The residue that gives this site its character is an arginine in a β-strand: it carries a positive charge that any binder must answer. It belongs to an RlpA-like protein double-psi beta-barrel domain-containing protein from Dothideomycetes, and the binder is an antibody Fv. Structures and binding verdicts alike are computed here; no experiment stands behind them.

Target: MAASGTEYSGDLTWYDVGLGACGLTSVDGDHIVAISHVIFDAYSTGNPNTNPLCGKYVTITGKDGQAYQAKVVDRCVGCAEADLDLSHEFFNSVTSNGDGRVAGMSWTWN

Starting binder: VH: EVQLQQSGAELVKPGASVKLSCTASGFTITSYEIHWVKQRPEKGLEWIGRIIPSDGETKYDPKFQDKATITADTSSNTAYLQLSSLTSEDTAVYYCAGERHNARPYWGQGTTLTVSS VL: DIQMTQSPASLSASVGETVTITCRASGNINKYLAWYQQKQGKSPQLLVYNAARLADGVPSRFSGSGSGTQYSLKINSLQPEDFGSYYCQHDTYTQWTFGGGTKLEIK

Backbone model:
Amino acid sequence: MAASGTEYSGDLTWYDVGLGACGLTSVDGDHIVAISHVIFDAYSTGNPNTNPLCGKYVTITGKDGQAYQAKVVDRCVGCAEADLDLSHEFFNSVTSNGDGRVAGMSWTWN
Amino acid sequence: EVQLQQSGAELVKPGASVKLSCTASGFTITSYEIHWVKQRPEKGLEWIGRIIPSDGETKYDPKFQDKATITADTSSNTAYLQLSSLTSEDTAVYYCAGERHNARPYWGQGTTLTVSS
Amino acid sequence: DIQMTQSPASLSASVGETVTITCRASGNINKYLAWYQQKQGKSPQLLVYNAARLADGVPSRFSGSGSGTQYSLKINSLQPEDFGSYYCQHDTYTQWTFGGGTKLEIK
């Protein structure tokens, strides 16, 4: 899943983080992401903790034009394919305090 | 308050169909997977299947493939379990559970179904 | 499909004792295993996830362990409120599989 060539555009949202599909527990403010079930499930191994996308990074272009790194720790069942779900404080940083859902955000795999 | 509220107890005749409901409050089912579980006293917990309400994708245990149909109505925030061609073997408590993958699942209170002639 | 074999089916113990319930999977499940407690007439409650991680609010006298195909739930210093049924569960996000259950009776 190299960052080479694949650019996504989707909505960014936030959720109450905790135990993720990758078997790790996150807290608010962590630079983490839940990726869509469409992408996550395409790499299913039968055990979500061993999904090869777990621990991979994405780079999100923030509303301020800065690059933000996020570690994949979770699976978002309510996301469209290119949507990302972040911790709340991190979402605020990436979206420059956007309202709950911010459309048209660009990101790539590292 | 976050919860799953299930429909009331049902008494139905063999051969009929029944549709059990599971309504979320305090959260939106499109962000969750909704699972259905059957429990007879002597058999413990049996997974029936689940739905991803955001796109309608379902998966069933093979034992229930021809017995159960799981649907969701996102506008009413409700998931459904339909059971067909009822027999006495379908007498059980049925639970729904909402899981935001590895988040703590929310469980409904259970619906008692009695199939009796 | 993975089958979960749980033992014992029933267990009787005194307050203050330590008990262990085991679960064997028919194939490697890579620690993707949960333990649930169910009190009579109530919905199941999560105790342990990812084989060994305690759910929030669960007393530290509960612990999970195991890897591969063999998993255990240990309850140290049994309390009166621990009686009920216990189930192991394998969760692949595409399906759930439960063990047969263990009824724990306190003397």

That arginine is R75. Nearby lie V77, H37, the acids D41 and D85, and a second arginine, R101. H: and L: mark the binder's heavy and light chains, numbered sequentially; residues without a prefix are the target's. At the start, H:E33 forms a salt bridge with R75 and H:R100 forms one with D85. The starting design is the first reference, and a candidate replaces it only when predicted to bind better.

Can you tell me, please, whether binding gets worse or better with H: D to Y at position 55 and L: D to H at position 91? H:D55, in CDR-H2, only grazes H37; L:D91, in CDR-L3, only grazes P48.

Prediction: Much worse, most likely, so the reference stays. The modelled pose is too uncertain to read new contacts. Both substitutions remove a negative charge, but such light contacts don't explain so large a drop.

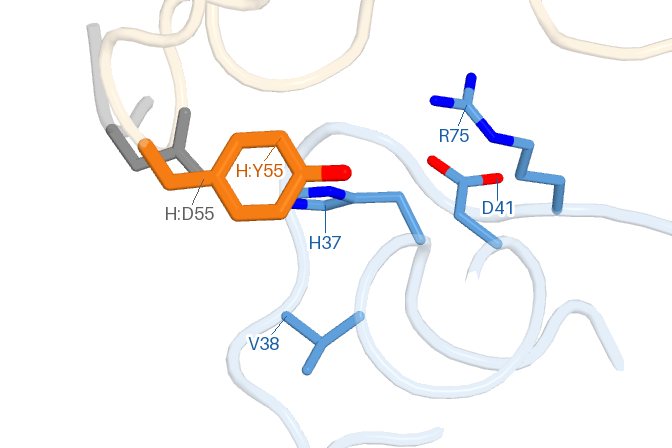
H: D to Y at position 55, laid onto the earlier pose, near H37, V38, D41 and R75; old side chain gray, new orange, target blue. In every panel, a dashed line is a polar contact in that particular model; the text goes by what most predictions agree on, which may be fewer bonds.

Give me a call on H: N to H at position 102 with L: Y to G at position 93: keep, cut, or indifferent? H:N102, in CDR-H3, has no steady target contact. L:Y93, in CDR-L3, packs against A21 and R75, and its side chain hydrogen-bonds to A21's backbone.

Prediction: Cut; binding is expected to worsen, and the reference stays. No trustworthy pose emerges. G has no side chain to replace the tyrosine's contacts, a likely cause, though the pair is not separated.

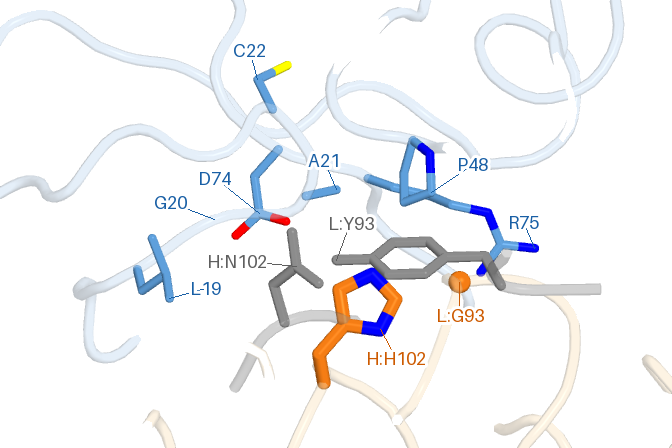
L: Y to G at position 93 and H: N to H at position 102, near L19, G20, A21, C22, P48, D74 and R75.

Might H: S to L at position 31 plus H: E to R at position 33 be expected to bind more poorly? Both sit in CDR-H1. H:S31 lightly touches V77 and G78; H:E33 holds its salt bridge with R75 and packs on V77.

Prediction: Yes, far poorer binding is expected, and the reference stays. The new pose is unreliable. R at position 33 would set positive charge against R75's own, which probably hurts; the part played by L31 is unclear.

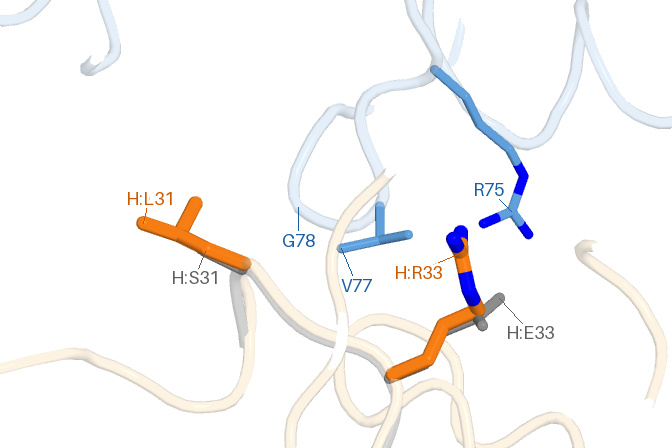
H: S to L at position 31 and H: E to R at position 33, laid onto the earlier pose, near R75, V77 and G78.

How does a candidate with H: S to D at position 31, H: N to R at position 102 and L: Y to F at position 32 stack up against the reference? H:S31 grazes V77 and G78, H:N102 has no steady contact, and L:Y32, in CDR-L1, packs on P48 and N49.

Prediction: Far behind it; the reference stays. With no dependable pose, the contacts cannot say which of the three substitutions is to blame.

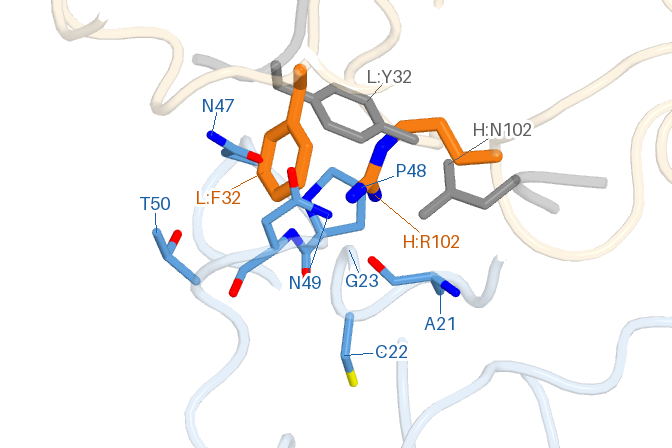
L: Y to F at position 32 and H: N to R at position 102, laid onto the earlier pose, near A21, C22, G23, N47, P48, N49 and T50.

Do L: Y to H at position 32 and L: Y to E at position 93 make this a better binder? L:Y32 packs on P48 and N49; L:Y93 packs on A21 and R75 and hydrogen-bonds to A21's backbone.

Prediction: No, a worse one, and the reference stays. Again the pose is not reliable. E lacks the aromatic ring that tyrosine lays on this surface, a plausible part of the loss.

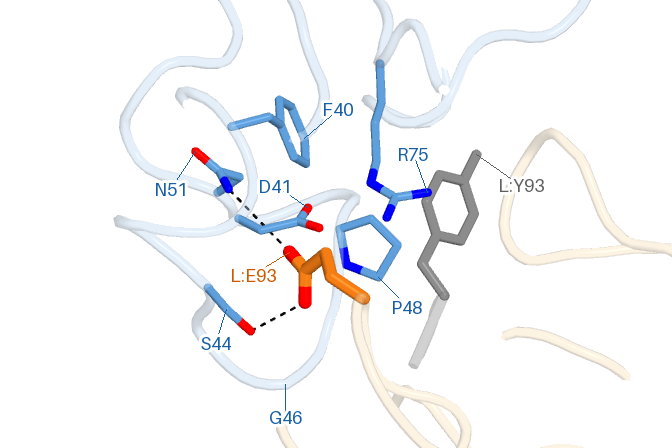
L: Y to E at position 93, near F40, D41, S44, G46, P48, N51 and R75.

I am working through a panel of designs and would really appreciate your view: do H: S to D at position 31, L: T to D at position 92 and L: T to Y at position 94 make the binder stick better? H:S31 grazes V77 and G78, L:T92 packs on G46, and L:T94, also in CDR-L3, has no steady contact.

Prediction: Yes, binding is expected to improve, and this candidate becomes the reference. H:D31 now also reaches R101, L:D92 merely brushes P48, and L:Y94 lightly meets D41 and S44. The unchanged H:N102 gains packing on Y15 and a hydrogen bond to D16's backbone. An acid near R101 may help, but the credit is shared.

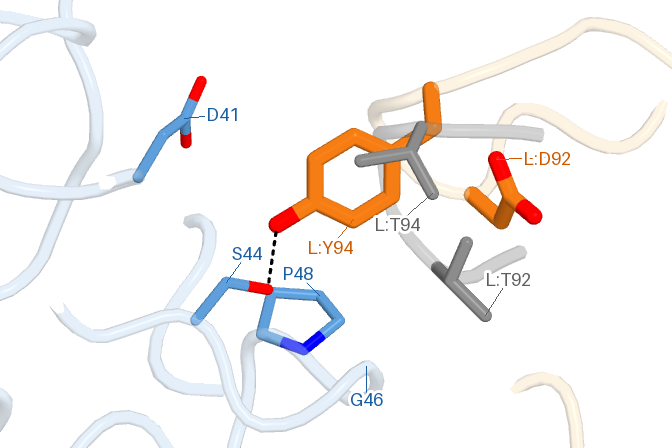
L: T to Y at position 94 and L: T to D at position 92, near D41, S44, G46 and P48.

Can you tell me whether binding gets worse or better with H: S to L at position 54 and H: N to H at position 102? In the reference, H:S54, in CDR-H2, only grazes H37 and V77, while H:N102 packs on Y15 and hydrogen-bonds to the backbones of D16 and V17.

Prediction: Much better, most likely; this is the new reference. H:L54 packs on G78 and C79, H:H102 has no steady contact, H:E57 gains a hydrogen bond to H37, and H:R100 gains one to W14's backbone. The larger hydrophobic side chain at 54 plausibly helps, though the pair is not separated.

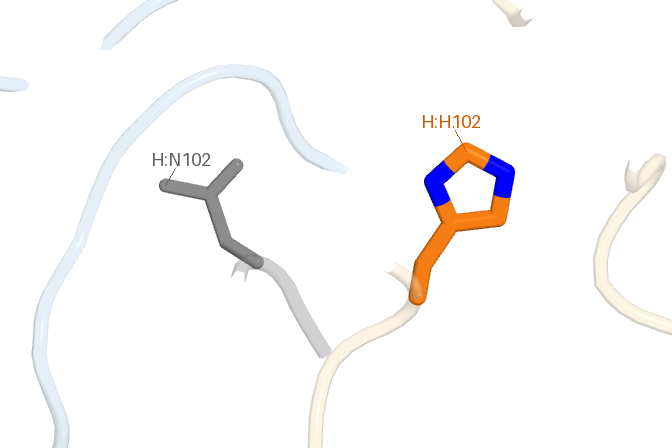
H: N to H at position 102, with the old binder laid onto the new pose; no target residue is close enough to be drawn.

Give me a call on L: D to N at position 91 with L: Y to T at position 94: keep, cut, or indifferent? L:D91 has no steady contact. L:Y94 now hydrogen-bonds to D41 and packs on D41, P48 and R75.

Prediction: Cut; binding is expected to worsen greatly, and the reference stays. Neither new residue makes a steady contact. T is probably too small to replace tyrosine's reach.

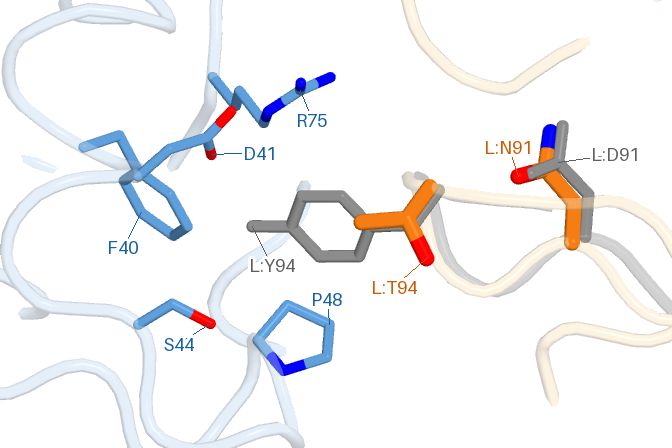
L: Y to T at position 94 and L: D to N at position 91, near F40, D41, S44, P48 and R75.

Might H: D to N at position 31 with L: N to D at position 30 be expected to bind more poorly? H:D31 now forms a salt bridge with R101; L:N30, in CDR-L1, hydrogen-bonds to N49.

Prediction: Yes, far more poorly; the reference stays. H:N31 only grazes V77, G78 and R101, and L:D30 only grazes L19 and N49. L:Y93 gains a hydrogen bond to D74, evidently not enough. Neutral N cannot form the salt bridge, a likely part of the cost.

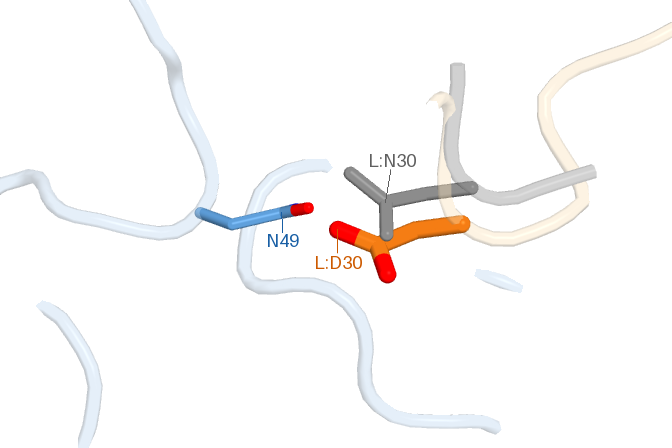
L: N to D at position 30, near N49.

How do H: I to V at position 52 and H: R to P at position 100 stack up against the reference? H:I52, in CDR-H2, packs on H37 and V77. H:R100, in CDR-H3, hydrogen-bonds to W14's backbone and forms a salt bridge with D85.

Prediction: Behind it; the reference stays. H:V52 keeps H37 but loses V77, and H:P100 only brushes V77. Uncharged P cannot pair with D85, probably a substantial loss.

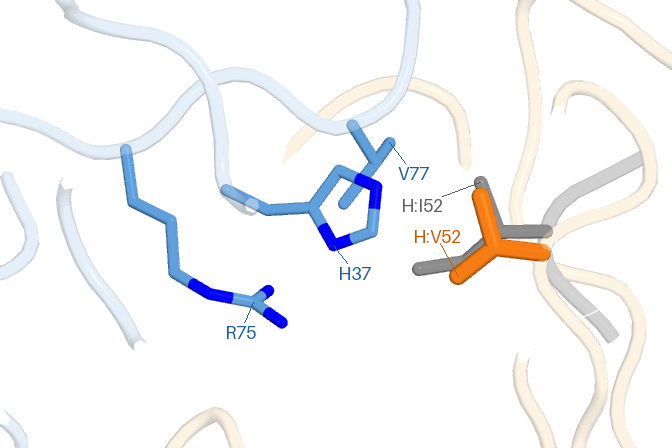
H: I to V at position 52, near H37, R75 and V77.

Do H: R to Y at position 100, H: H to R at position 101 and L: Y to W at position 94 make a better binder? H:R100 holds W14's backbone and D85; H:H101 packs on Y15 and C76 and hydrogen-bonds to D85; L:Y94 hydrogen-bonds to D41 and packs on D41, P48 and R75.

Prediction: No, a worse one, and the reference stays. H:Y100 only grazes W14, Y15, V77 and D85. H:R101 keeps its packing and forms a salt bridge with D85, while L:W94 packs on D41 alone. Restoring charge opposite D85 seemingly doesn't repay the other losses.

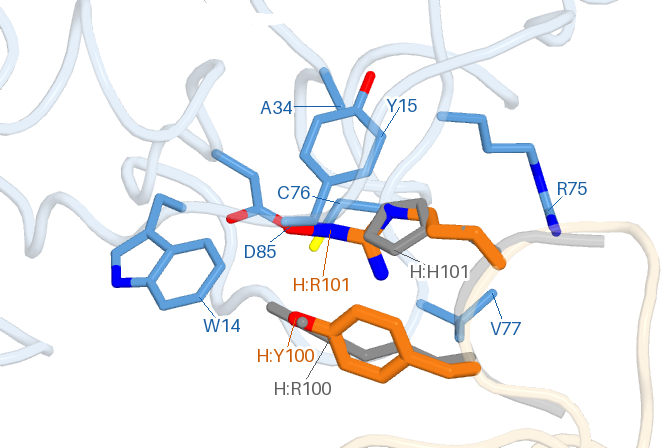
H: H to R at position 101 and H: R to Y at position 100, near W14, Y15, A34, R75, C76, V77 and D85.

Another from my panel: do H: T to S at position 30 and L: Y to K at position 93 make the binder stick better? H:T30, in CDR-H1, grazes V77 and G78. L:Y93 packs on G20 and A21, its side chain hydrogen-bonds to A21's backbone, and its own backbone bonds to R75.

Prediction: No, binding is expected to be much worse; the reference stays. No firm pose results. K replaces an aromatic ring with a positive charge near R75, a likely penalty.

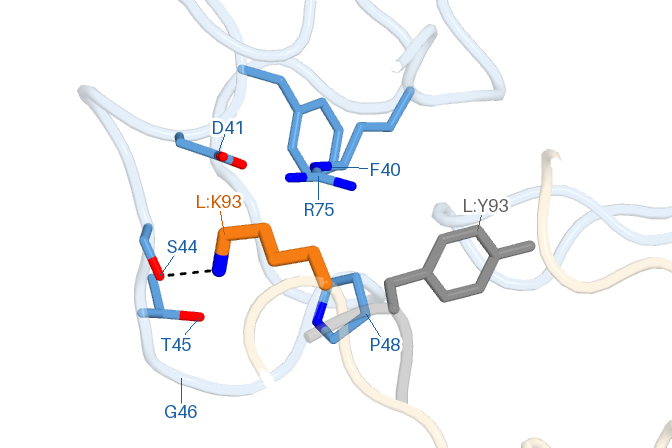
L: Y to K at position 93, near F40, D41, S44, T45, G46, P48 and R75.

Can you tell me whether H: I to L at position 52 and H: L to Y at position 54 make binding worse or better? H:I52 packs on H37 and V77; H:L54 packs on G78 and C79.

Prediction: Much worse, most likely, so the reference stays. H:L52 keeps only H37, and H:Y54 packs on V38 and A80 instead. H:D55 and H:E57 lose their hydrogen bonds to H37, H:R100 loses W14's backbone and comes near R101's like charge, and L:Y93 gains a bond to D74. The bulkier, more polar Y may disturb this loop.

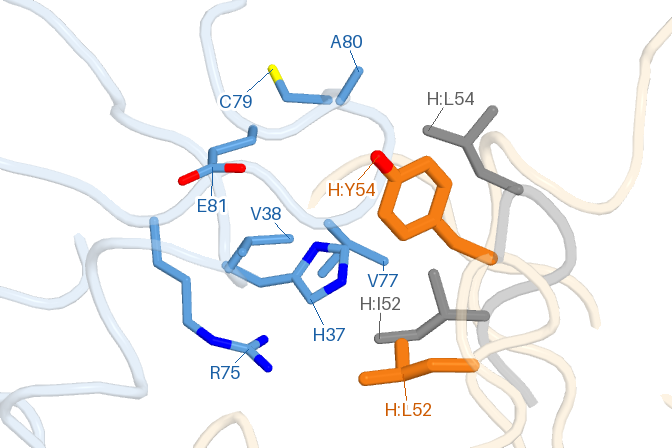
H: L to Y at position 54 and H: I to L at position 52, near H37, V38, R75, V77, C79, A80 and E81.

Give me a call on H: D to E at position 55, H: R to K at position 100 and H: H to F at position 101: keep, cut, or indifferent? H:D55 hydrogen-bonds to H37, H:R100 holds W14's backbone and D85, and H:H101 packs on Y15 and C76 and bonds to D85.

Prediction: Cut; binding is expected to worsen, and the reference stays. H:E55 keeps its bond and also packs on H37, but H:K100 only brushes V77 and H:F101 packs on Y15 alone. H:D31 loses its salt bridge with R101. F's nonpolar side chain cannot hydrogen-bond to D85, one probable cost.

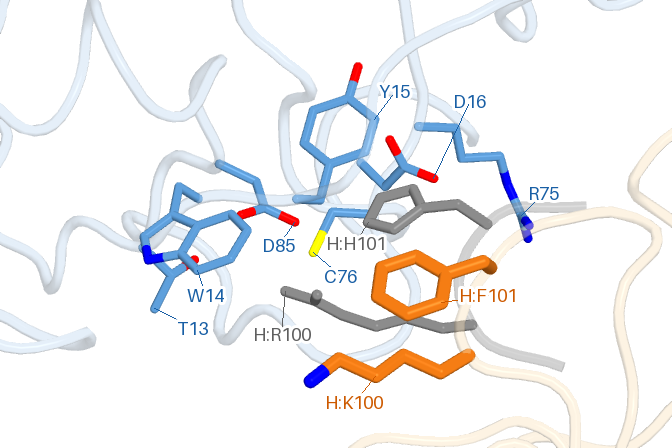
H: H to F at position 101 and H: R to K at position 100, near T13, W14, Y15, D16, R75, C76 and D85.

Might H: E to Y at position 99, L: Y to F at position 93 and L: Y to F at position 94 be expected to bind more poorly? H:E99, in CDR-H3, grazes V77. L:Y93 packs on G20 and A21, with bonds to A21's backbone and R75; L:Y94 bonds to D41 and packs on D41, P48 and R75.

Prediction: Yes, poorer binding is expected, and the reference stays. H:Y99 has no steady contact. L:F93 packs on A21, P48 and R75 and keeps its backbone bond, but loses the side-chain one; L:F94 only grazes D41, S44 and R75. CDR-H3 also rearranges, with H:R100 losing W14's backbone. F lacks tyrosine's hydroxyl, which likely matters.

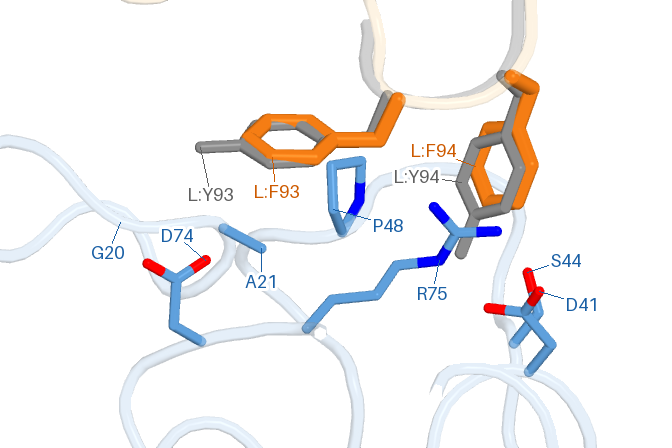
L: Y to F at positions 93 and 94, near G20, A21, D41, S44, P48, D74 and R75.

How do H: E to Y at position 33 and H: R to N at position 100 stack up against the reference? H:E33 forms a salt bridge with R75 and packs on V77; H:R100 holds W14's backbone and D85.

Prediction: Far behind it; the reference stays. H:Y33 still packs on V77 and hydrogen-bonds to R75, but H:N100 only brushes V77. H:L54 loses G78 and H:E57 loses H37. Both substitutions give up a charge that was paired with an opposite one, the likeliest reason.

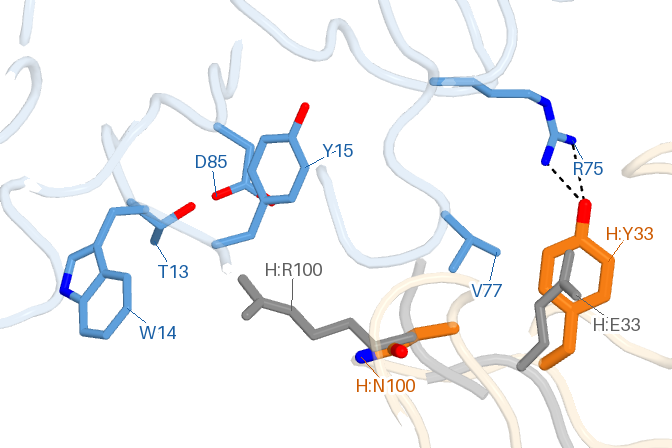
H: R to N at position 100 and H: E to Y at position 33, near T13, W14, Y15, R75, V77 and D85.

The overall best is therefore the candidate that brought in H:L54 and H:H102 on top of H:D31, L:D92 and L:Y94. It is predicted to bind far better than the start.

Best design: VH: EVQLQQSGAELVKPGASVKLSCTASGFTITDYEIHWVKQRPEKGLEWIGRIIPLDGETKYDPKFQDKATITADTSSNTAYLQLSSLTSEDTAVYYCAGERHHARPYWGQGTTLTVSS VL: DIQMTQSPASLSASVGETVTITCRASGNINKYLAWYQQKQGKSPQLLVYNAARLADGVPSRFSGSGSGTQYSLKINSLQPEDFGSYYCQHDDYYQWTFGGGTKLEIK

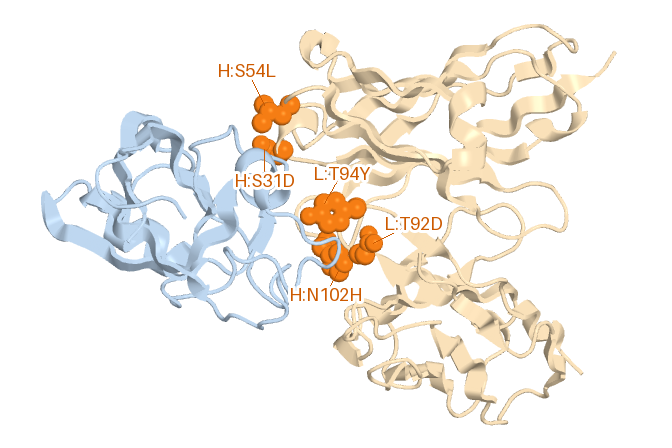
The whole final complex, target pale blue and binder pale orange, with side chains that differ from the start as orange spheres.

What does this target want from a binder? The predictions favor matched charges: an acid at H:33 for R75, an acid at H:31 for R101, and R at H:100 for D85. P, Y, K and N at H:100 all lose that salt bridge in weaker candidates, so positive charge alone does not suffice. H:D31 is not sufficient either, since it also appears in a failed trio.

They favor hydrophobic side chains at H:52 and H:54, with I and L the best seen, and an acid at H:55 near H37. H at H:101 suits Y15, C76 and D85. On the light chain, they favor Y at 93 and 94, where both ring and hydroxyl seem useful; Y at 32 and N at 30 also look worth keeping.

Best avoided are added positive charge near R75 and small or purely nonpolar replacements for the CDR-L3 tyrosines. Most of these substitutions were tried together, so each lesson is a lean rather than a proof.